# Reading a nanobody interface with a YwbE family protein

The target, a bacterial YwbE family protein: MDGRKRSDIKPGARVQVVQKQDQRSGKLTEGVVERILTNSATHPHGIKVRLVGGVVGRVKAIIS

The starting binder, a 120-residue nanobody: EVQLVESGGGLVQPGGSLRLSCAASGFTFSSNTMSWVRQAPGKGLEWIGRIEKDGTTAYNPSLKSLVTISRDNSKNTLYLQMNSLRAEDTATYYCATIVAVTDSFSRSYWGQGTTVTVSS

Predicted structure:
């Protein structure tokens, strides 16, 4: 499931994100959602979240 | 292999203080941001705060006056000092970090948690 819909993502979900500095490389960071930062219902590049640990990125995959 | 082991939990009376420890191994502790998170029985995860490699901290505003996060890079140990404990602070406390697994993938790691019970 991609991460373009805010309603598909809940705090505590395990996700893979791409950080801003990793957009060209596509490097994935997998972690647990601490907070959803995008207020809109959808975003074409993925919903922005903060992971536990402080990493901020846009969701590319929802693992669980 | 990355391991995080929390310790220092136990039973404490209201108004008491407690210091939790998180022993880290399997990664370069001094280069990583470390976080504390808790989960009260029947509730969701609550972020407590983080400490960056240079010692800069950020805290959940609702907990900021009650907690202090510190680190000792020479011992690979993260600490959480809690003061003026209340029954609502009863929870399992976890430390967590994100570690590069490959050049193209990083992953979060969590400890098993240590339980703090605040009860008279």
């Amino acid at each position: 499931m991609d991460g373009r819909k805010r309603s598909d993502i809940k705090p505590g979900a395990r996700v893979q994100v791409v950080q801003k500095q990793d957009q060209r490389s596509g490097k994935l960071t997998e972690g647990v959602v601490e907070r959803i930062l995008t207020n809109s219902a959808t975003h074409p590049h993925g919903i922005k979240v903060r992971l536990v640990g402080g990493v901020v990125g846009r969701v590319k995959a929802i693992i669980s | 292999e990355v391991q995080l082991v929390e310790s220092g939990g136990g039973l404490v009376q209201p108004g008491g203080s407690l210091r939790l420890s998180c022993a880290a191994s399997g990664f370069t502790f001094s280069s990583n941001t470390m976080s504390w998170v808790r989960q009260a029985p029947g509730k969701g995860l609550e972020w407590i705060g983080r400490i960056e490699k240079d010692g800069t901290t950020a805290y959940n505003p609702s907990l900021k006056s009650l907690v202090t996060i510190s680190r000792d890079n020479s011992k690979n140990t993260l600490y959480l000092q809690m003061n003026s404990l209340r029954a609502e602070d009863t929870a399992t406390y976890y430390c967590a970090t994100i570690v590069a697994v490959t050049d193209s993938f990083s992953r979060s790691y969590w400890g098993q948690g240590t339980t703090v019970t605040v009860s008279s």

Numbering runs sequentially along each chain and follows no antibody scheme. The site centres on the target's strand from L28 to V32, with K27 and the stretch from V52 to V55 nearby. The binder's CDR3 pairs with that strand, S104, S106 and S108 making backbone hydrogen bonds to target L28 and E30. Binder I98 rests against target T29, L51 and V55, while framework residues V37 and W110 cover target V52.

All structures and binding changes here come from computation, not from laboratory measurement. Each variant is compared with the reference, the best design so far.

## 1. S106Y + S108R

Can two CDR3 serines grow, as in S106->Y + S108->R? Predicted affinity falls sharply. Both serines pair with the target strand, and S106 also hydrogen-bonds to target K27. The variant cannot be placed reliably, so crowding is only a possible explanation.

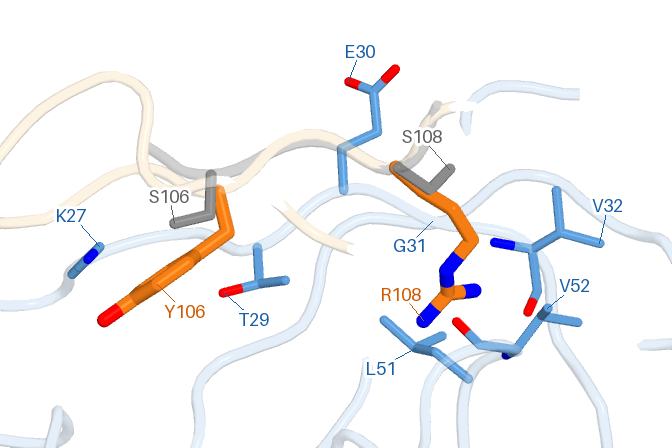
S106->Y + S108->R is laid onto the reference pose near target K27, T29, E30 and V52, with old side chains gray, new ones orange and target residues blue. Throughout, dashed lines are the polar contacts of just the one model drawn; the text counts only contacts that most of the models share.

## 2. D103Q

What does removing a CDR3 charge with D103->Q do? Computed binding holds about level, and the reference stays. Either side chain only grazes target K27, so the charge seems to contribute little.

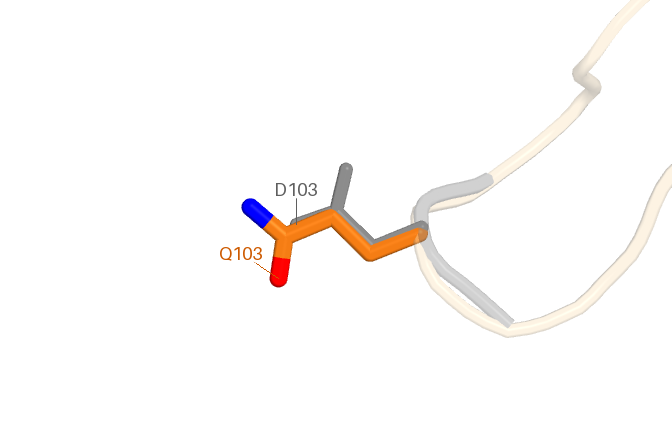
D103->Q is shown with no target residue near enough to draw.

## 3. S104L

How does S104->L fare, one step along CDR3? Predicted affinity rises, making this the reference. Leucine keeps the backbone bond to target L28 and now lies against target K27. Lysine has a long hydrocarbon stem, which plausibly suits a nonpolar neighbour.

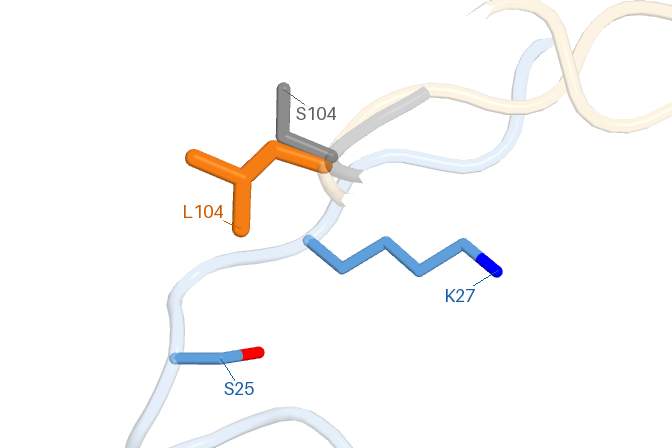
S104->L sits beside target S25 and K27.

## 4. S106V + R107G

What follows from S106->V + R107->G in mid-CDR3? The variant is far inferior by the score, and its binding geometry is uncertain. Valine lacks the hydroxyl that serine offers target K27. R107 only brushes target E30, but glycine might loosen the paired backbone.

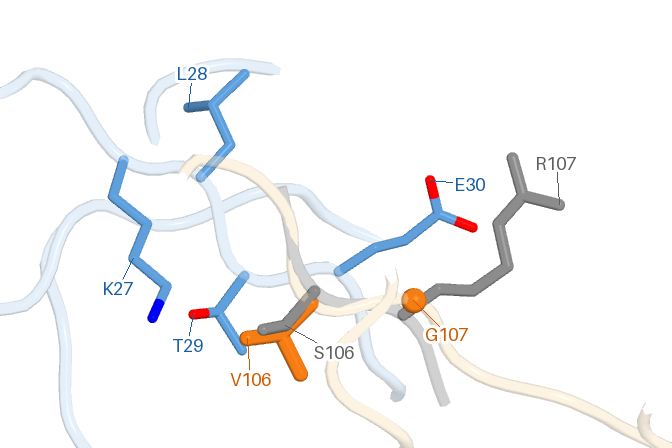
S106->V + R107->G appears with target K27 through E30.

## 5. T33N

Does T33->N in CDR1 make a difference? Computed binding goes down. Threonine's faint contact with target G53 disappears, while binder R107 gains a salt bridge to target E30. These contacts do not readily explain the decline.

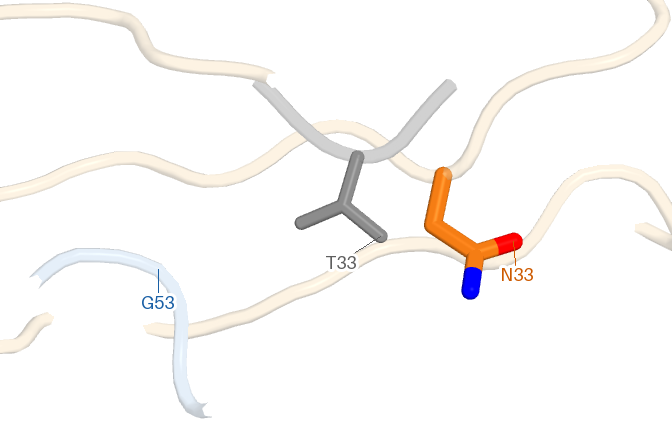
T33->N is drawn with target G53.

## 6. R50K + I98L + R107G

What about R50->K + I98->L + R107->G, spanning CDR2 and CDR3? Predicted affinity falls steeply. In the reference, I98 meets target T29 and V55, while both arginines touch the target only lightly. No dependable complex emerges for the variant. Glycine at 107 recurs here, but is never tested alone.

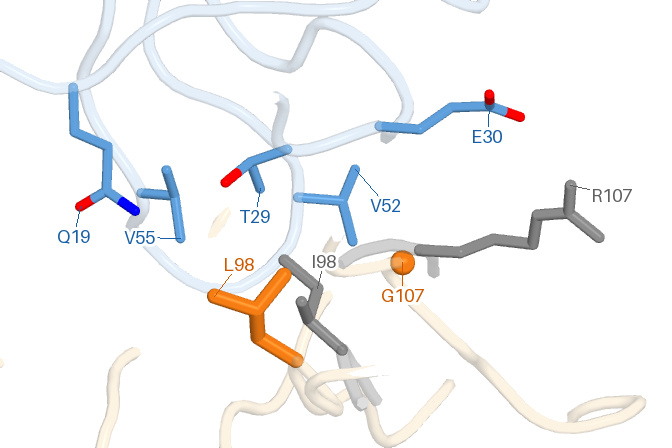
I98->L + R107->G is shown near target T29, E30 and V55.

## 7. F105Y + S108Q

Where does F105->Y + S108->Q take CDR3? Computed binding goes up, and both edits enter the reference. Tyrosine keeps the ring's contacts with target L28 and E30 and adds hydrogen bonds to target Q16 and E30. Glutamine retains the backbone pairing with target E30, lies over G31 and hydrogen-bonds to the backbones of V32 and V52, while its own backbone bonds to target R14.

Binder R107 also gains a salt bridge to target E30, although L104 leaves target K27. The richer polar network probably helps, but this variant cannot divide the credit.

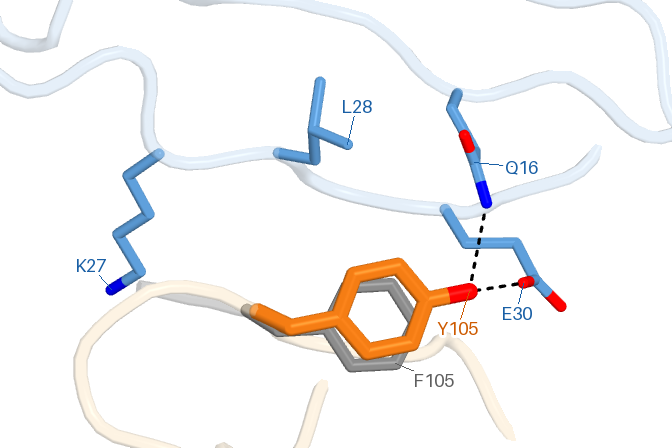
F105->Y is surrounded by target Q16, K27, L28 and E30.

## 8. L104K + S106T + R107S

How does CDR3 respond to L104->K + S106->T + R107->S? By the score it is far inferior, with no trustworthy placement. Serine cannot reproduce the salt bridge to target E30, and lysine would bring positive charge near target K27. Either could contribute, as could threonine's branching.

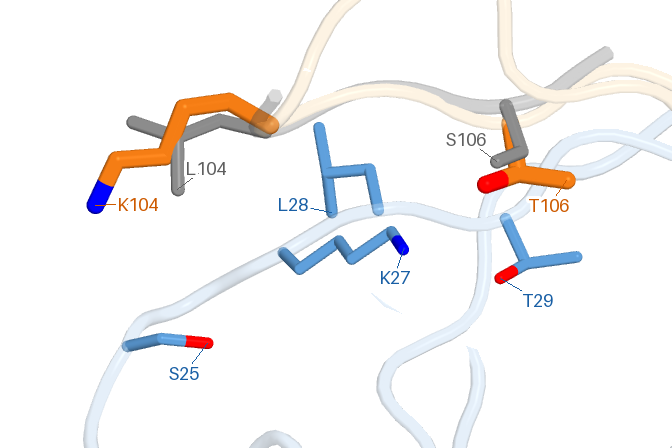
L104->K + S106->T appears beside target S25, K27, L28 and T29.

## 9. L104K + S106Y

And if the combination is L104->K + S106->Y? Predicted affinity again falls a long way. The backbone bonds to target L28 and E30 survive, and tyrosine lies against target K27 and T29, so the contacts leave the loss unexplained. Repulsion between the new lysine and target K27 remains a guess.

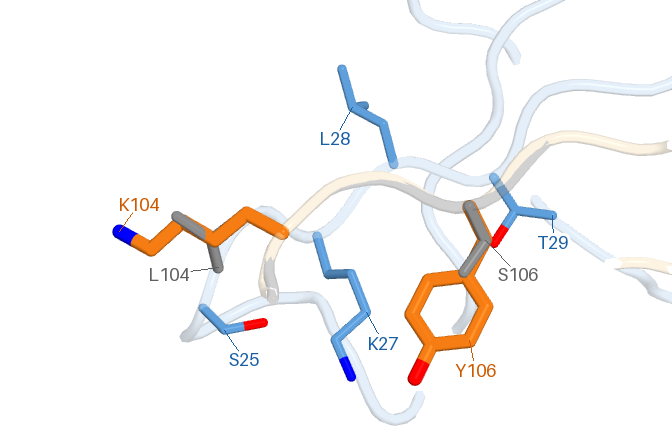
L104->K + S106->Y is drawn with target S25, K27, L28 and T29.

## 10. I98V + Q108I

What happens with I98->V + Q108->I, at opposite ends of CDR3? Computed binding goes down sharply. The shorter valine hardly reaches target T29 and loses V55. Isoleucine touches target E30 and G31 but makes none of glutamine's hydrogen bonds, and binder W110 loses target V52. Poorer packing and lost bonds may both matter.

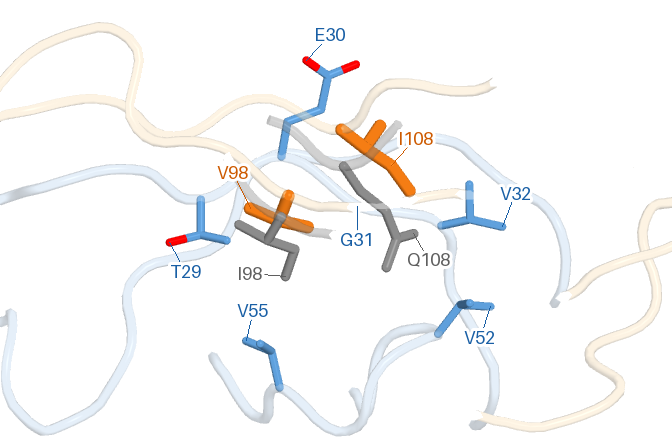
I98->V + Q108->I is shown among target T29 through V32, V52 and V55.

## 11. L104P + Y105F + R107H

What comes of L104->P + Y105->F + R107->H? The result is a large fall in predicted affinity and an unsettled pose. Chemistry suggests possible costs: proline has no backbone NH for strand pairing, phenylalanine has no hydroxyl for target Q16 and E30, and mostly neutral histidine is a poor salt-bridge partner for target E30.

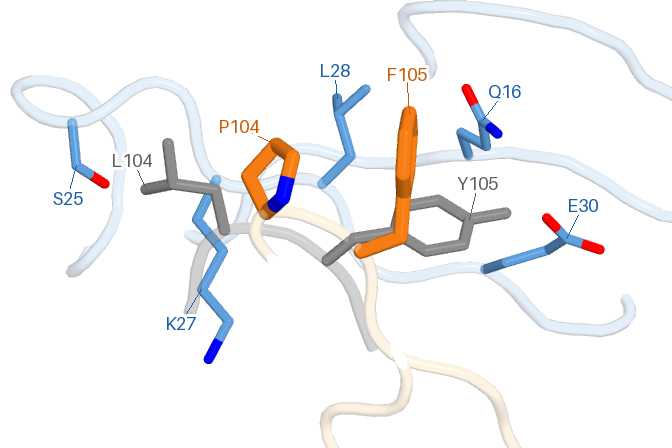
L104->P + Y105->F appears near target Q16, K27, L28 and E30.

## 12. L104Y

Does an aromatic ring, through L104->Y, change anything? Computed binding is essentially unchanged, so leucine stays. Both residues keep the backbone bond to target L28, suggesting some freedom in the side chain.

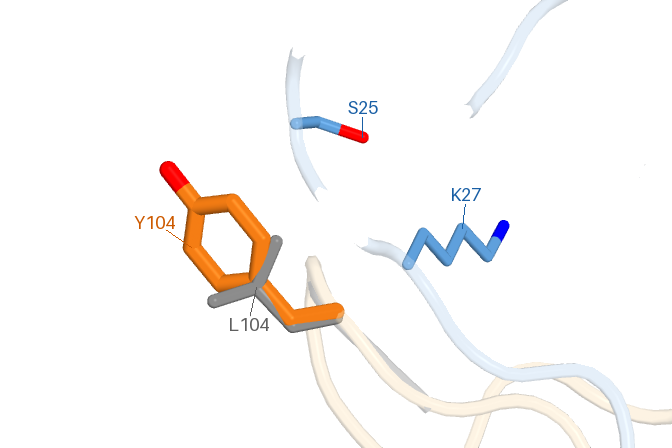
L104->Y sits next to target S25 and K27.

## 13. S106H

What does S106->H do on its own? It roughly ties by the score, and serine is retained. Histidine preserves the strand pairing and the contact with target T29. It and binder L104 both gain contact with target K27, while binder I98 loses target V55. Size alone at 106 therefore seems insufficient to explain the earlier losses.

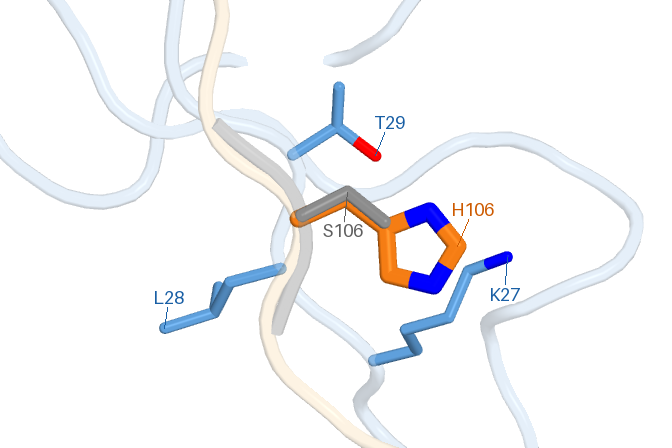
S106->H is drawn beside target K27, L28 and T29.

## 14. Y105R + Q108L

How about Y105->R + Q108->L? Predicted affinity falls heavily. Arginine only skims target Q16, K27 and L28, giving up tyrosine's packing and hydrogen bonds. Leucine reaches target G31, V32 and V52 but has no amide to bond with their backbone. A hydrogen bond gained between binder S35 and target G53 evidently does not compensate.

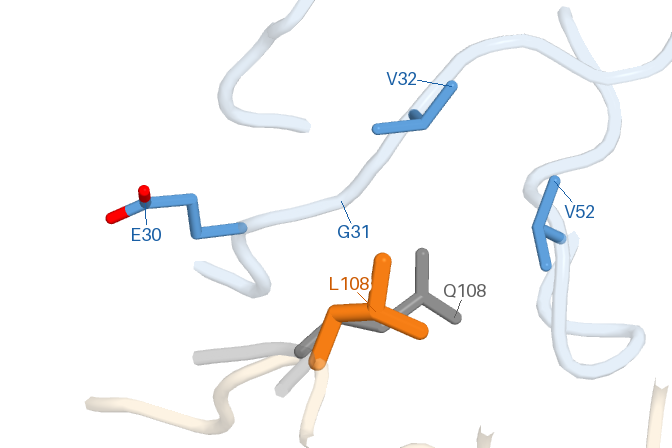
Q108->L faces target E30, G31, V32 and V52.

## 15. Y105K

What does the single edit Y105->K bring? Computed binding goes down. Lysine forms a salt bridge with target E30 but surrenders tyrosine's hydrogen bonds and its packing against target Q16, L28 and E30. Binder R107 also comes close to the like-charged target R14. Covering this surface appears to be worth more than another charge pair.

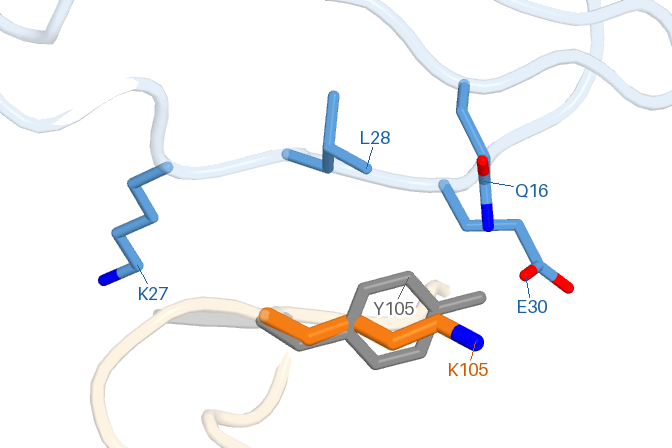
Y105->K is shown with target Q16, K27, L28 and E30.

## 16. Y105N + S106I + Q108M

Where does Y105->N + S106->I + Q108->M lead? This variant is far inferior by the score and has no reliable bound arrangement. It removes the ring over target L28 and the amide that bonds to target V32 and V52, both plausible costs. Isoleucine's share cannot be separated.

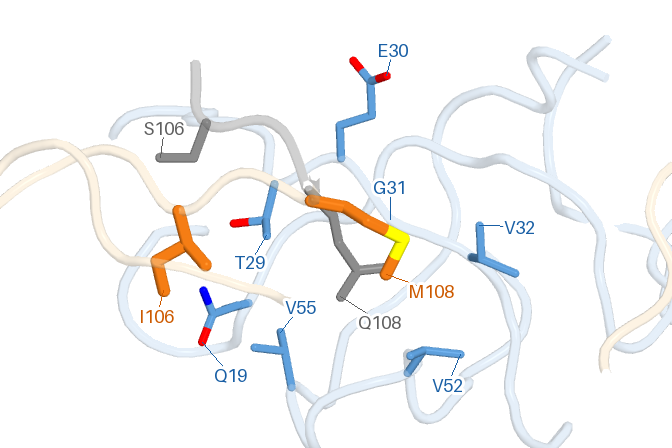
S106->I + Q108->M appears near target T29 through V32 and V52.

## 17. S35D + T102S + D103P

What of S35->D + T102->S + D103->P, across CDR1 and CDR3? Predicted affinity rises, and all three edits join the reference. Before and after, binder position 35 grazes target G53, 102 has no lasting contact, and 103 grazes target K27. Binder L104 regains target K27, while I98 loses target V55. The contacts offer no clear explanation, though proline might stiffen the loop in a useful shape.

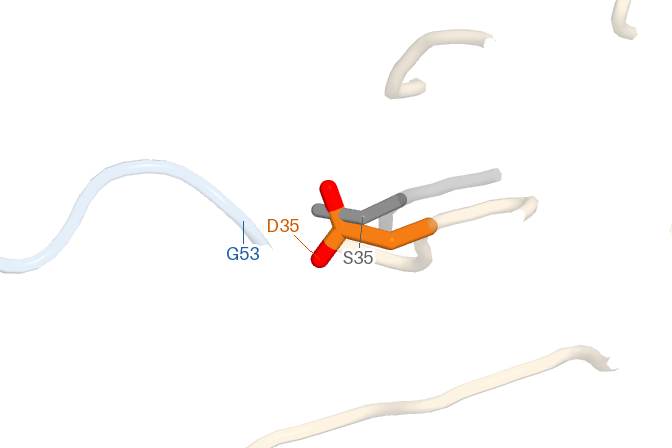
S35->D is drawn beside target G53.

## 18. Y105L

How does an aliphatic side chain compare, with Y105->L? Computed binding stays about the same, and tyrosine remains. Leucine loses the interactions with target Q16 and E30 but still rests on target L28. That nonpolar contact may thus matter more than the hydrogen bonds, which also fits the result with lysine.

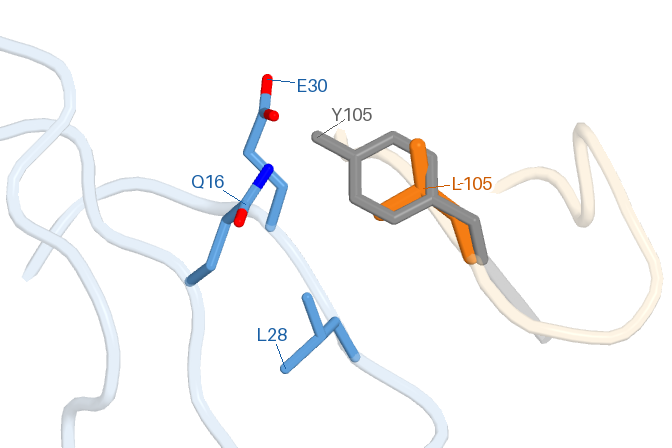
Y105->L sits among target Q16, L28 and E30.

## 19. L104S + Q108S

What if two starting serines return, through L104->S + Q108->S? Predicted affinity falls. Strand pairing persists, but binder position 104 loses target K27, and 108 loses target R14, G31, V32 and V52. Binder R107 gives up its salt bridge too. New CDR1 contacts with target V52 and G53 do not make up the difference, suggesting that the longer side chains together add to what the backbone provides.

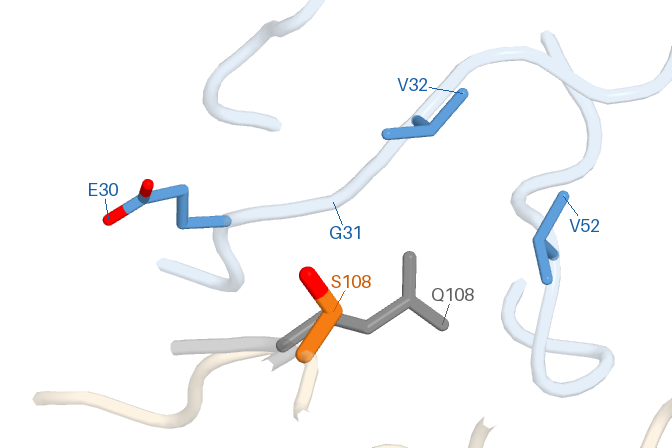
Q108->S is shown with target E30, G31, V32 and V52.

## The resulting design and what the target wants

The best design overall is variant 17: EVQLVESGGGLVQPGGSLRLSCAASGFTFSSNTMDWVRQAPGKGLEWIGRIEKDGTTAYNPSLKSLVTISRDNSKNTLYLQMNSLRAEDTATYYCATIVAVSPLYSRQYWGQGTTVTVSS

It carries S35->D + T102->S + D103->P + S104->L + F105->Y + S108->Q. It is far superior to the start by the score, and its interface is predicted with confidence.

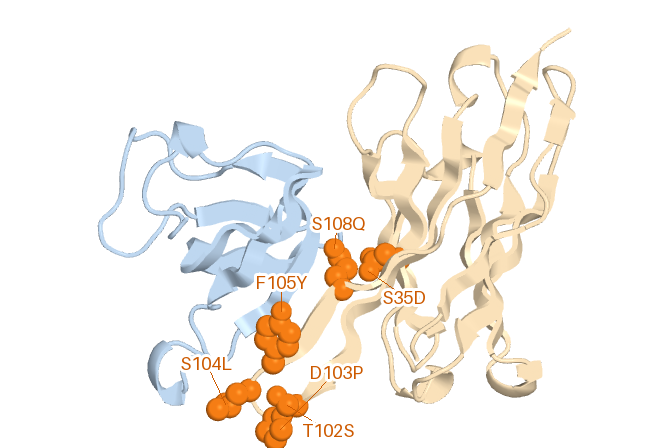
The whole complex shows the target in pale blue, the binder in pale orange and the side chains changed from the start as orange spheres.

The predictions favor a CDR3 whose backbone pairs with target L28 and E30 through binder positions 104, 106 and 108. Nonpolar support surrounds it, with binder I98 on target T29, V37 on target V52, and W110 on target V32 and V52.

Along that CDR3 stretch, they favor a sizeable uncharged residue at 104, such as leucine or tyrosine, and tyrosine or leucine at 105 to cover target L28. Serine or histidine suits 106. Arginine at 107 complements target E30, and glutamine at 108 reaches the target's backbone, although the evidence for both comes from combined edits. The same caution applies to D35, S102 and P103, which are favored only as a group.

The predictions disfavor lysine at binder position 105 and asparagine at 33. They also disfavor every tested combination that replaces R107 or Q108, puts lysine or proline at 104, or puts tyrosine or a beta-branched residue at 106.